User: The target is a bacterial DUF1415 domain-containing protein, and the binder is a nanobody.
Target sequence: MVVGLNLCPFSHNVIAQDQVYYAICDATIDAQLKQFYVNELQRLLGANENDVATSLLMFTRGLEEFDDYLDLLDWFQQLLEKAELTEHVQLASFHPQYQFEGVAANDLSHFTNRSPYPTIHLLRQDQMTKALAHVLDPKKIYIDNIKTLNKLGRQQVEALCPWGK
Starting binder sequence: QVQLQESGGGLVQAGGSLRLSCAASGSIFYINPAGWYRQAPGKEREFVAAISRGGSTIYADSVKGRFTISRDNAKNTVYLQMNSLKPEDTAVYYCAVVDLNRAGFPYWGQGTQVTVSS

Predicted complex (target, then binder):
């Protein structure tokens, strides 16, 4: 969904080349959540980036409350740091009720990170740096995305993203 | 809120060197890629160099071999060492951090002027 509106400039090309791995987790127990995360980190880092450029970890059970999702996200970030993998992988966050800290609750920019399920995006650090070399004006992509959201208006954005209300 | 502050610009003779620094506030800096862009009068802003958290670097062809980007994650600072400067390097240099968790939102510094005289 986020890529369908062209809202993330770094993922659009890899989806077009079928290089996104979608992993689904229905666990609610911490030990199982951790094992799922570790397994998917190993899958991404062990795969050729031309085969798996990036991974989306989608959580189909639990985490409906945004605060609980943020606790998981913080925990996964700490695990990444303890494993000394932050040089290779970065996390991005998506949730049906996503809200940016310090931004008004009704601001349409929140929809850039709203998704059908709580989701953690595993990004390769090297690919993100390479993408910057090909983007002549990264500000333009963000501005165009915000203009698209504003032009559609809240009612149309909510209709396109019924899970993000 | 992320704030970026560039320093180190100035006037230099062709063939000379300058070192630019960009200090960032906030945690977003050390987890995202950072880079340098420049804009000469009457031209579009162009990419100069970028560096990942892990130290992987990419350079524009026009600066390869002359410019070196580096970062100190503990100080939330990115550097651009510019050697063998040419008059065509004259531009306002901008530090940028791209928030990968916010649809690629770019945080820009205010810019620092680099002028290379012949």
């Amino acid at each position: 969904m986020v890529v369908g509106l062209n809202l993330c400039p770094f993922s659009h090309n890899v989806i077009a080349q079928d290089q996104v791995y979608y992993a689904i987790c229905d666990a609610t127990i911490d030990a199982q959540l951790k094992q799922f995360y570790v397994n998917e980190l190993q899958r991404l880092l062990g795969a050729n980036e031309n085969d798996v450029a990036t991974s989306l970890l989608m959580f189909t059970r639990g985490l409906e409350e945004f605060d609980d999702y943020l606790d998981l996200l913080d925990w996964f970030q700490q695990l990444l740091e303890k494993a000394e993998l932050t040089e290779h992988v970065q996390l991005a966050s998506f949730h049906p009720q996503y809200q940016f800290e310090g931004v008004a609750a009704n601001d349409l920019s929140h929809f850039t990170n709203r998704s059908p399920y709580p989701t953690i995006h595993l990004l390769r650090q090297d690919q993100m740096t390479k993408a910057l070399a090909h983007v002549l004006d990264p500000k333009k992509i963000y501005i165009d995305n915000i203009k698209t959201l504003n032009k559609l208006g809240r009612q149309q954005v909510e209709a396109l993203c019924p899970w993000g209300k | 809120q992320v704030q970026l502050q560039e320093s180190g610009g100035g006037l230099v003779q062709a063939g000379g060197s300058l070192r630019l620094s960009c200090a960032a506030s906030g945690s977003i800096f050390y987890i995202n890629p950072a880079g340098w862009y420049r804009q000469a009068p009457g031209k579009e802003r162009e990419f100069v160099a970028a560096i990942s958290r892990g130290g992987s670097t990419i350079y524009a062809d026009s600066v390869k071999g002359r410019f070196t980007i580096s970062r100190d994650n503990a100080k939330n600072t990115v550097y651009l060492q510019m050697n063998s400067l040419k008059p065509e390097d004259t531009a306002v240099y901008y530090c940028a951090v791209v928030d990968l968790n916010r649809a690629g939102f770019p945080y820009w510094g205010q810019g620092t002027q680099v002028t290379v005289s012949s």

Expert: Everything said here about structure or binding strength is a model's prediction; none of it was measured in a laboratory.

User: Take the starting design as the template and number residues sequentially along each chain. The first step makes two CDR2 substitutions, G54E and S56Q. Do they make this a better binder?

Expert: No, a worse one by prediction, so the template stays. In the template, Gly54 only grazes the target's Glu87, while Ser56 hydrogen-bonds to the target's Asp126. The model finds no reliable placement for the variant, so there are no new contacts to read. Putting a negative Glu near acidic Glu87 probably causes repulsion, but the two changes aren't separated.

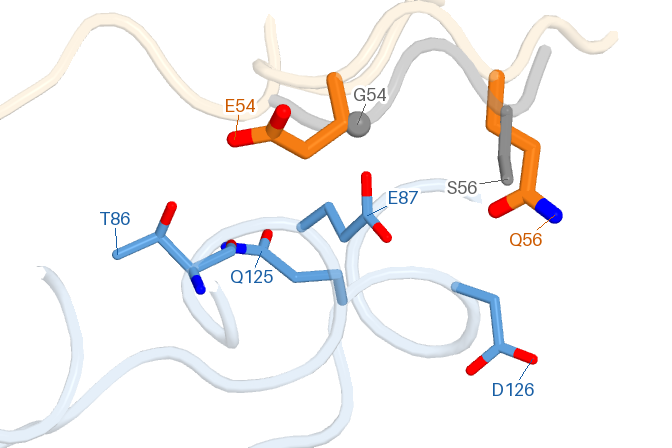
Close-up of G54E and S56Q near target residues Thr86, Glu87, Gln125 and Asp126, with the old side chains gray, the new ones orange and the target blue. Throughout, dashed lines are the polar contacts of just the one model drawn; only those that persist from model to model count as bonds in the text.

User: The next step is R102S, in CDR3. Classify its effect on predicted interface affinity: enhancing, neutral or detrimental?

Expert: Detrimental, and the template is kept. Arg102 lies against the target's Phe100. With Ser there, the predicted pose is too uncertain to interpret. A likely reason is that Ser is much shorter and has no charge, so it cannot replace what the long Arg side chain offers.

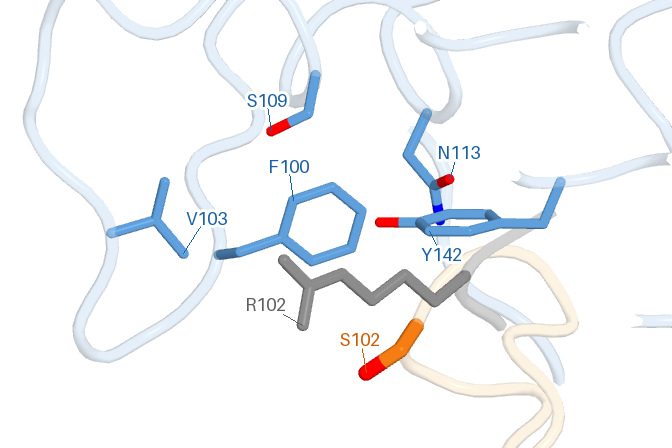
Close-up of R102S near target residues Phe100, Val103, Ser109, Asn113 and Tyr142.

User: Now A50K in CDR2 together with R102Q in CDR3. How does this variant compare with the template in predicted affinity for the target?

Expert: It falls far short of it, and the template is unchanged. Ala50 sits against the target's Leu132, and Arg102 again covers Phe100. Neither new side chain has a trustworthy modelled position. Lys50 would bring a long, charged chain to a greasy leucine, which may explain part of the loss. Gln102 is polar but uncharged, and its share can't be told apart.

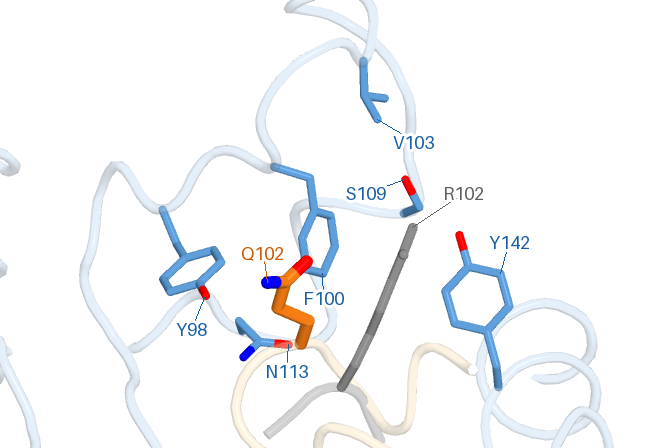
Close-up of R102Q near target residues Tyr98, Phe100, Val103, Ser109, Asn113 and Tyr142.

User: Does pairing G54Y in CDR2 with R102V in CDR3 make this a better binder?

Expert: No, a much worse one is predicted, and the template carries on. Gly54 has only its light touch on Glu87 to lose, whereas Arg102 has its packing on Phe100. The variant's pose is again unclear. Val is short and uncharged, so losing Arg's reach and charge is a plausible cause, though bulky Tyr54 may also contribute.

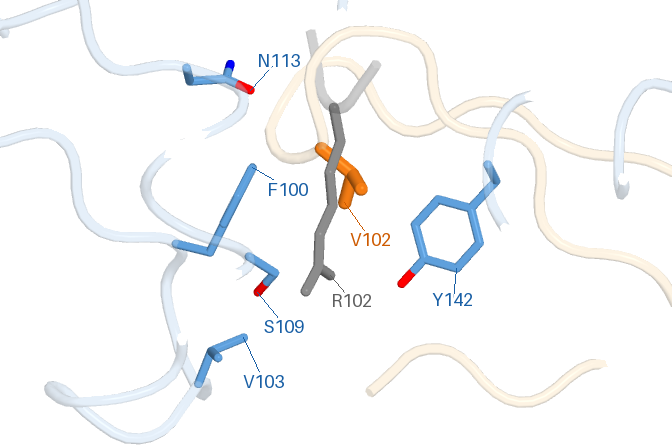
Close-up of R102V near target residues Phe100, Val103, Ser109, Asn113 and Tyr142.

User: R53D is next, a single CDR2 substitution. Is its predicted effect on affinity enhancing, neutral or detrimental?

Expert: Detrimental, so the template remains. Arg53 both hydrogen-bonds to and packs against the target's Thr86. No dependable arrangement is predicted for Asp53. The substitution shortens the side chain and turns its charge from positive to negative in a neighborhood that includes the target's Glu87, so repulsion is a reasonable inference.

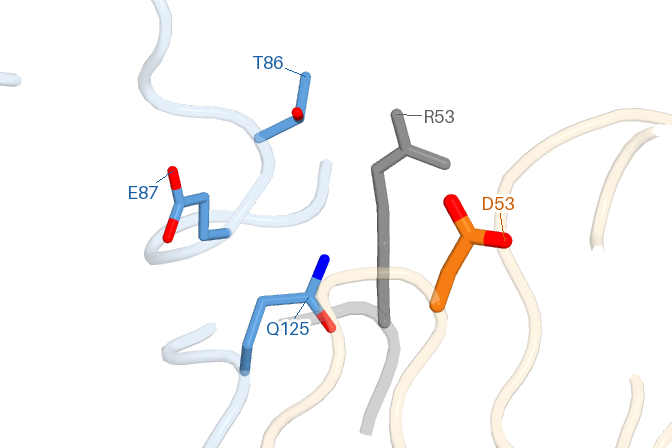
Close-up of R53D near target residues Thr86, Glu87 and Gln125.

User: This step changes two CDR3 residues, L100N and G104R. How does the variant compare with the template in predicted affinity?

Expert: It matches the template closely and does not replace it. Leu100 packs on the target's Phe10, Leu123 and Met128; Asn100 merely skims Gln77, Leu91 and Ala92. Arg104, where Gly had only light contacts, hydrogen-bonds to the backbone of Asn6, Leu7 and Thr112 and packs on Leu7 and Cys8. The binder also shifts, and Ala50 loses Leu132 while Ser52 loses Gln125 and Thr129. Gains and losses seem to cancel.

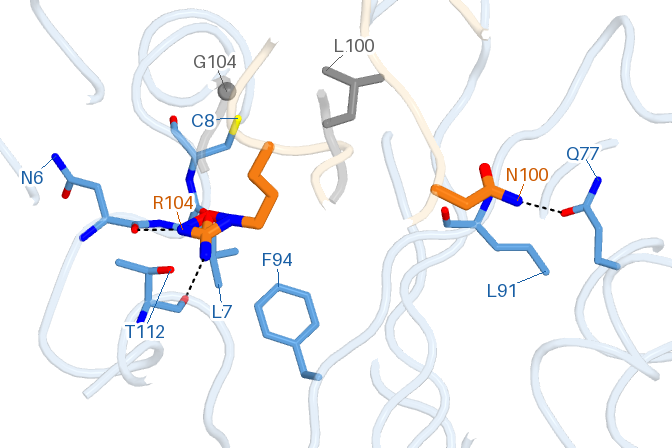
Close-up of G104R and L100N near target residues Asn6, Leu7, Cys8, Gln77, Leu91, Phe94 and Thr112.

User: Does G104R alone, with Leu100 kept, make this a better binder?

Expert: No, a worse one by prediction, and the template stands. Gly104 lightly touches the target's Pro9, Phe10, Pro138 and Tyr142. Alone, Arg104 gets no confident placement, so the hydrogen bonds seen in the previous step can't be assumed here. Arg is probably too large for this spot unless the binder shifts, as it did when L100N was also present.

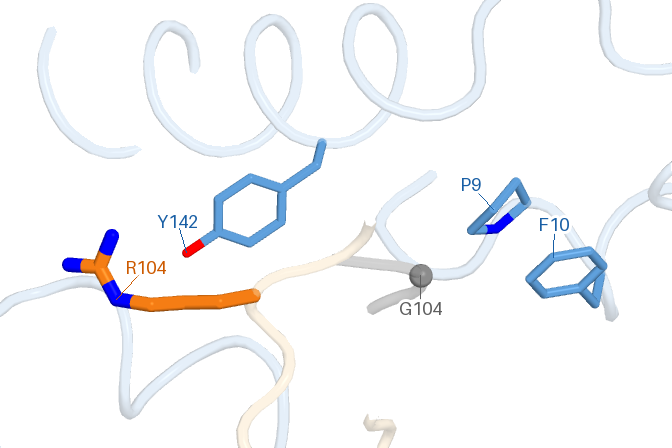
Close-up of G104R, laid onto the earlier design's pose, near target residues Pro9, Phe10 and Tyr142.

User: R102F puts an aromatic side chain at that CDR3 position. Classify its predicted effect: enhancing, neutral or detrimental?

Expert: Detrimental, leaving the template as it was. Arg102 packs on Phe100, and one might expect Phe to do the same, but the model gives no clear pose for it. Size and greasiness therefore don't seem to be enough here. Ser, Gln, Val and Phe all lack Arg's positive charge, which fits every result at this position so far.

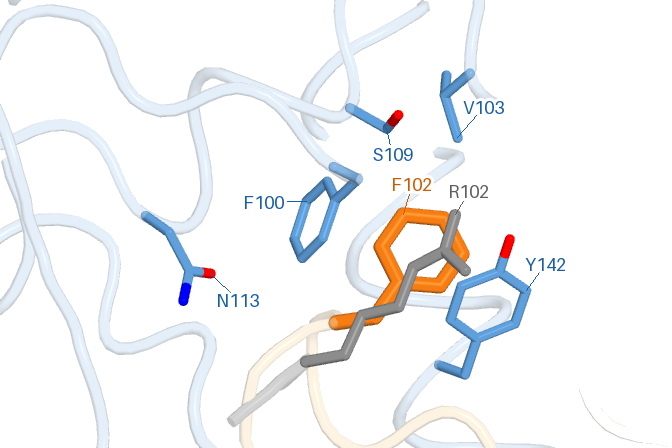
Close-up of R102F near target residues Phe100, Val103, Ser109, Asn113 and Tyr142.

User: Next come V98P and F105Y, both in CDR3. How does the variant compare with the template in predicted affinity?

Expert: It outperforms the template and becomes the new one. Val98 packs on the target's Phe10, Leu132 and Pro138; Pro98 keeps only Leu132. Phe105 packs on Tyr142, while Tyr105 reaches Lys139, Tyr142 and Ile143. Arg102 also gains packing and a hydrogen bond to Tyr142, though Tyr37 loses Pro138 and Ser52 loses Gln125 and its backbone bond to Thr129. The broader contact of Tyr105 may help, but the pair was tested only together.

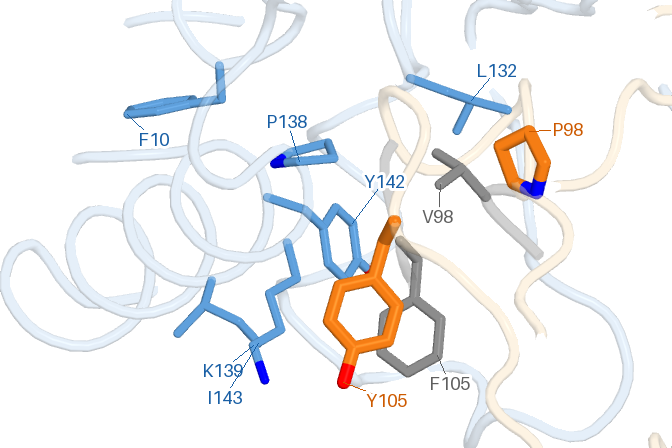
Close-up of F105Y and V98P near target residues Phe10, Leu132, Pro138, Lys139, Tyr142 and Ile143.

User: From that template, does combining A34M in CDR1 with Y105I in CDR3 make a better binder?

Expert: No, a worse one is predicted, so Ala34 and Tyr105 stay. Met34 just brushes the target's Leu132, as Ala34 did. Ile105 packs on Pro138, Lys139 and Tyr142 but gives up Ile143. Losing the aromatic ring at 105 is a likely cost, though Met34 can't be ruled out as a contributor.

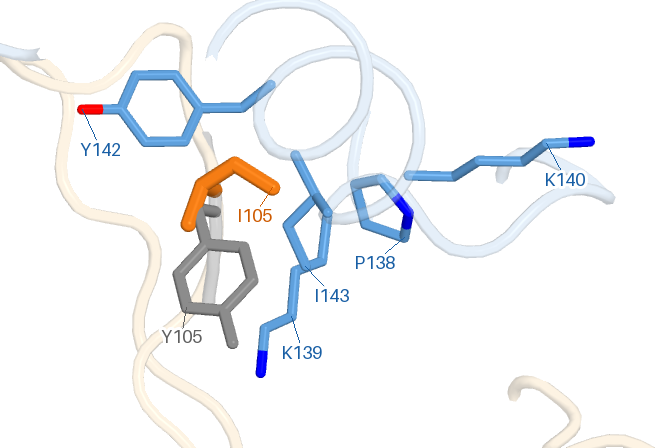
Close-up of Y105I near target residues Pro138, Lys139, Lys140, Tyr142 and Ile143.

User: P98I and L100D are the next CDR3 pair. Is their predicted effect on affinity enhancing, neutral or detrimental?

Expert: Strongly detrimental, and the template is retained. Pro98 packs on the target's Leu132, and Leu100 on Gln90, Leu123 and Met128. The variant's pose can't be trusted. A negative Asp beside Leu123 and Met128 is a poor match in polarity, which probably hurts, but the effect of Ile98 is not isolated.

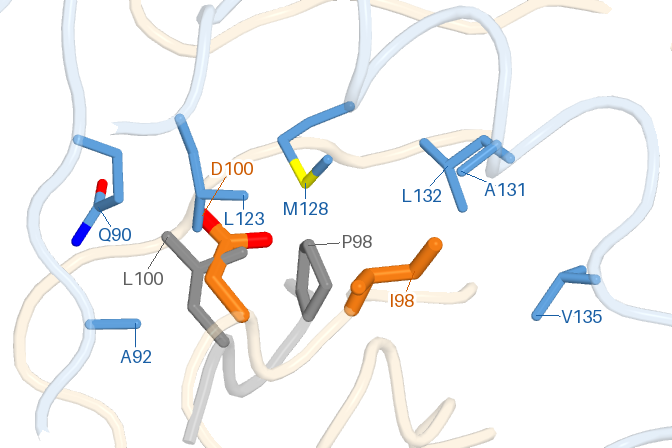
Close-up of L100D and P98I near target residues Gln90, Ala92, Leu123, Met128, Ala131, Leu132 and Val135.

User: How does I58A in CDR2 with Y105K in CDR3 compare with the template in predicted affinity?

Expert: It falls far short, so neither change is kept. Ile58 packs on the target's Thr129 and Lys130, and Tyr105 on Lys139, Tyr142 and Ile143. No confident contacts are modelled for the replacements. Lys105 would place a positive charge near positive Lys139, a likely source of repulsion; the smaller Ala58 may add to the loss.

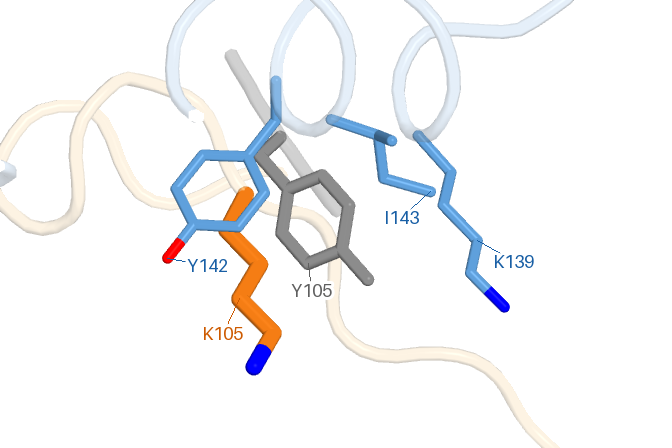
Close-up of Y105K near target residues Lys139, Tyr142 and Ile143.

User: Does L100P, a single CDR3 substitution, make this a better binder?

Expert: Yes, it is predicted to, and Pro100 joins the template. Curiously, Leu100 packs on Gln90, Leu123 and Met128, whereas Pro100 only skims those residues along with Leu91 and Ala92. Neighboring Pro98 gains packing on Met128. That is a small return for the contact given up, so the contacts don't really explain the improvement.

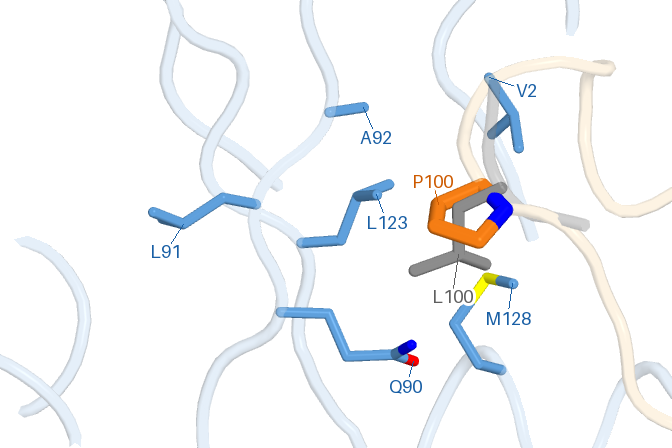
Close-up of L100P near target residues Val2, Gln90, Leu91, Ala92, Leu123 and Met128.

User: Now P33H in CDR1 with R53Y in CDR2. Classify the predicted effect: enhancing, neutral or detrimental?

Expert: Detrimental, by a large margin, and the template holds. Pro33 packs on the target's Gln125, Met128 and Thr129. His33 keeps those, adds Leu132, and hydrogen-bonds to Gln90, Gln125 and Thr129. Tyr53 packs on Thr86 and Glu87 but loses Arg53's hydrogen bond to Thr86. Losing positive charge near Glu87 may matter, yet the contacts alone don't account for so large a drop.

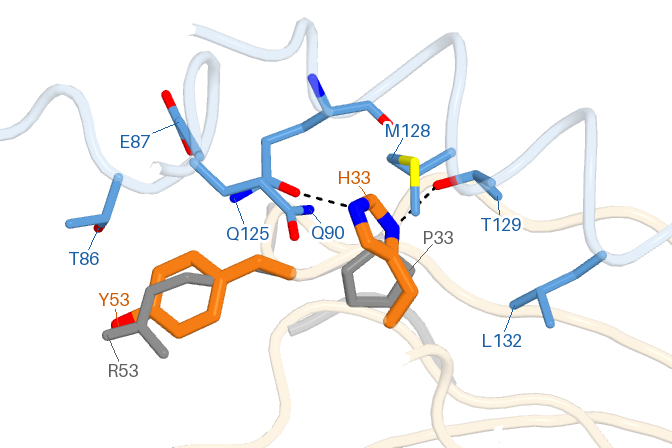
Close-up of P33H and R53Y near target residues Thr86, Glu87, Gln90, Gln125, Met128, Thr129 and Leu132.

User: P33S in CDR1 is paired with I58Y in CDR2. How does this variant compare with the template in predicted affinity?

Expert: It outperforms the template, and both substitutions are carried forward. Ser33 trades Pro33's packing on Gln125 and Met128 for a hydrogen bond to Thr129, which it still packs against. Tyr58 touches the same Thr129 and Lys130 as Ile58 did, and Asn32 gains packing on Gln125. A small polar side chain facing polar Thr129 is a sensible match, but the credit can't be divided.

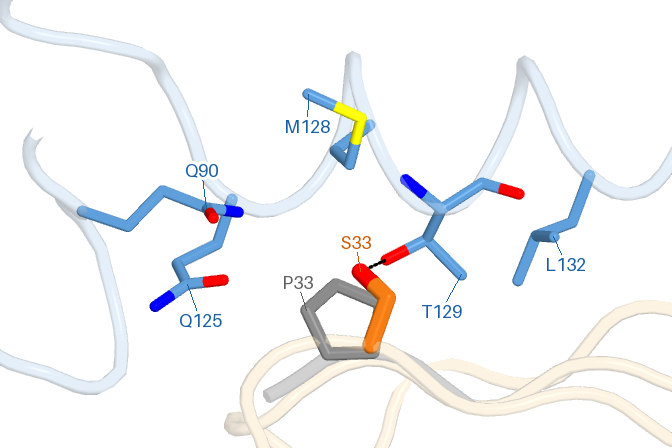
Close-up of P33S near target residues Gln90, Gln125, Met128, Thr129 and Leu132.

User: Do Y30P and G35P, both in CDR1, make this a better binder?

Expert: Yes, by prediction, and both enter the template. Tyr30 gives up a hydrogen bond to the target's Gln77 and packing on Gln77, Glu81 and Thr86; Pro30 barely reaches Gln77. Pro35, however, packs on Leu132, which Gly35 only brushed. Tyr37 moves from Leu132 to Pro138, Ala50 loses Leu132, and Ser52 and Ser56 both engage Asp126. Greasy contact from Pro35 may help, but the pair isn't separated.

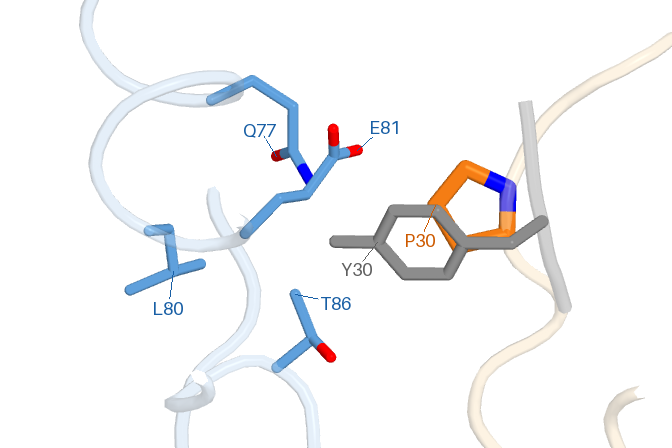
Close-up of Y30P near target residues Gln77, Leu80, Glu81 and Thr86.

User: Which design is the overall best?

Expert: The one from that last step, predicted to be far better than the starting design, with a confident modelled interface.
Final binder sequence: QVQLQESGGGLVQAGGSLRLSCAASGSIFPINSAPWYRQAPGKEREFVAAISRGGSTYYADSVKGRFTISRDNAKNTVYLQMNSLKPEDTAVYYCAVPDPNRAGYPYWGQGTQVTVSS

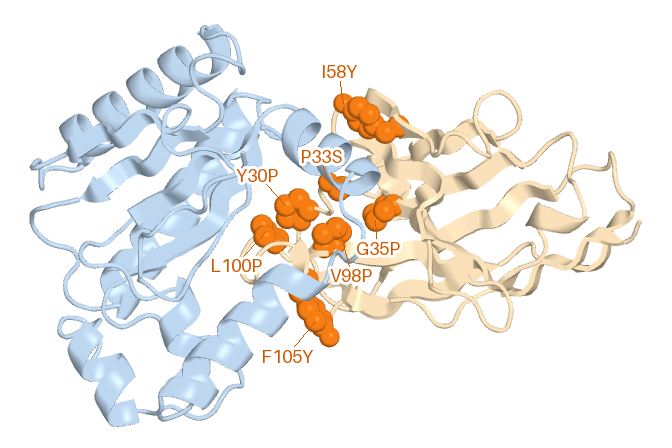
The whole final complex, with the target pale blue, the binder pale orange and the side chains that differ from the start shown as orange spheres.

User: What does this target want from a binder?

Expert: The predictions favor a long, positive side chain at 102, where Arg meets Phe100 and Tyr142: Ser and Phe each do worse alone, and Gln and Val fail in pairs. They also favor Arg at 53, beside Thr86 and Glu87; Asp is worse alone, and Tyr fails alongside His33.

At 105, an aromatic Tyr suits Lys139, Tyr142 and Ile143, while Ile and Lys appear only in losing pairs. Small polar residues fit at 33, facing Thr129, and at 52 and 56, facing Asp126. Tyr58 covers Thr129 and Lys130, and Pro35 meets Leu132, though both improved the design only with a partner. Asn32 and Asn101 supply hydrogen bonds, to Gln90 and Gln125 and to Ser93 and Asn113 respectively, but were never varied.

Pro100 is favored on its own evidence, without a clear contact reason. What to avoid is added acid near Glu87, Arg at 104 without a compensating change, and, more tentatively, charge at 50 or 100, where it was tried only in pairs.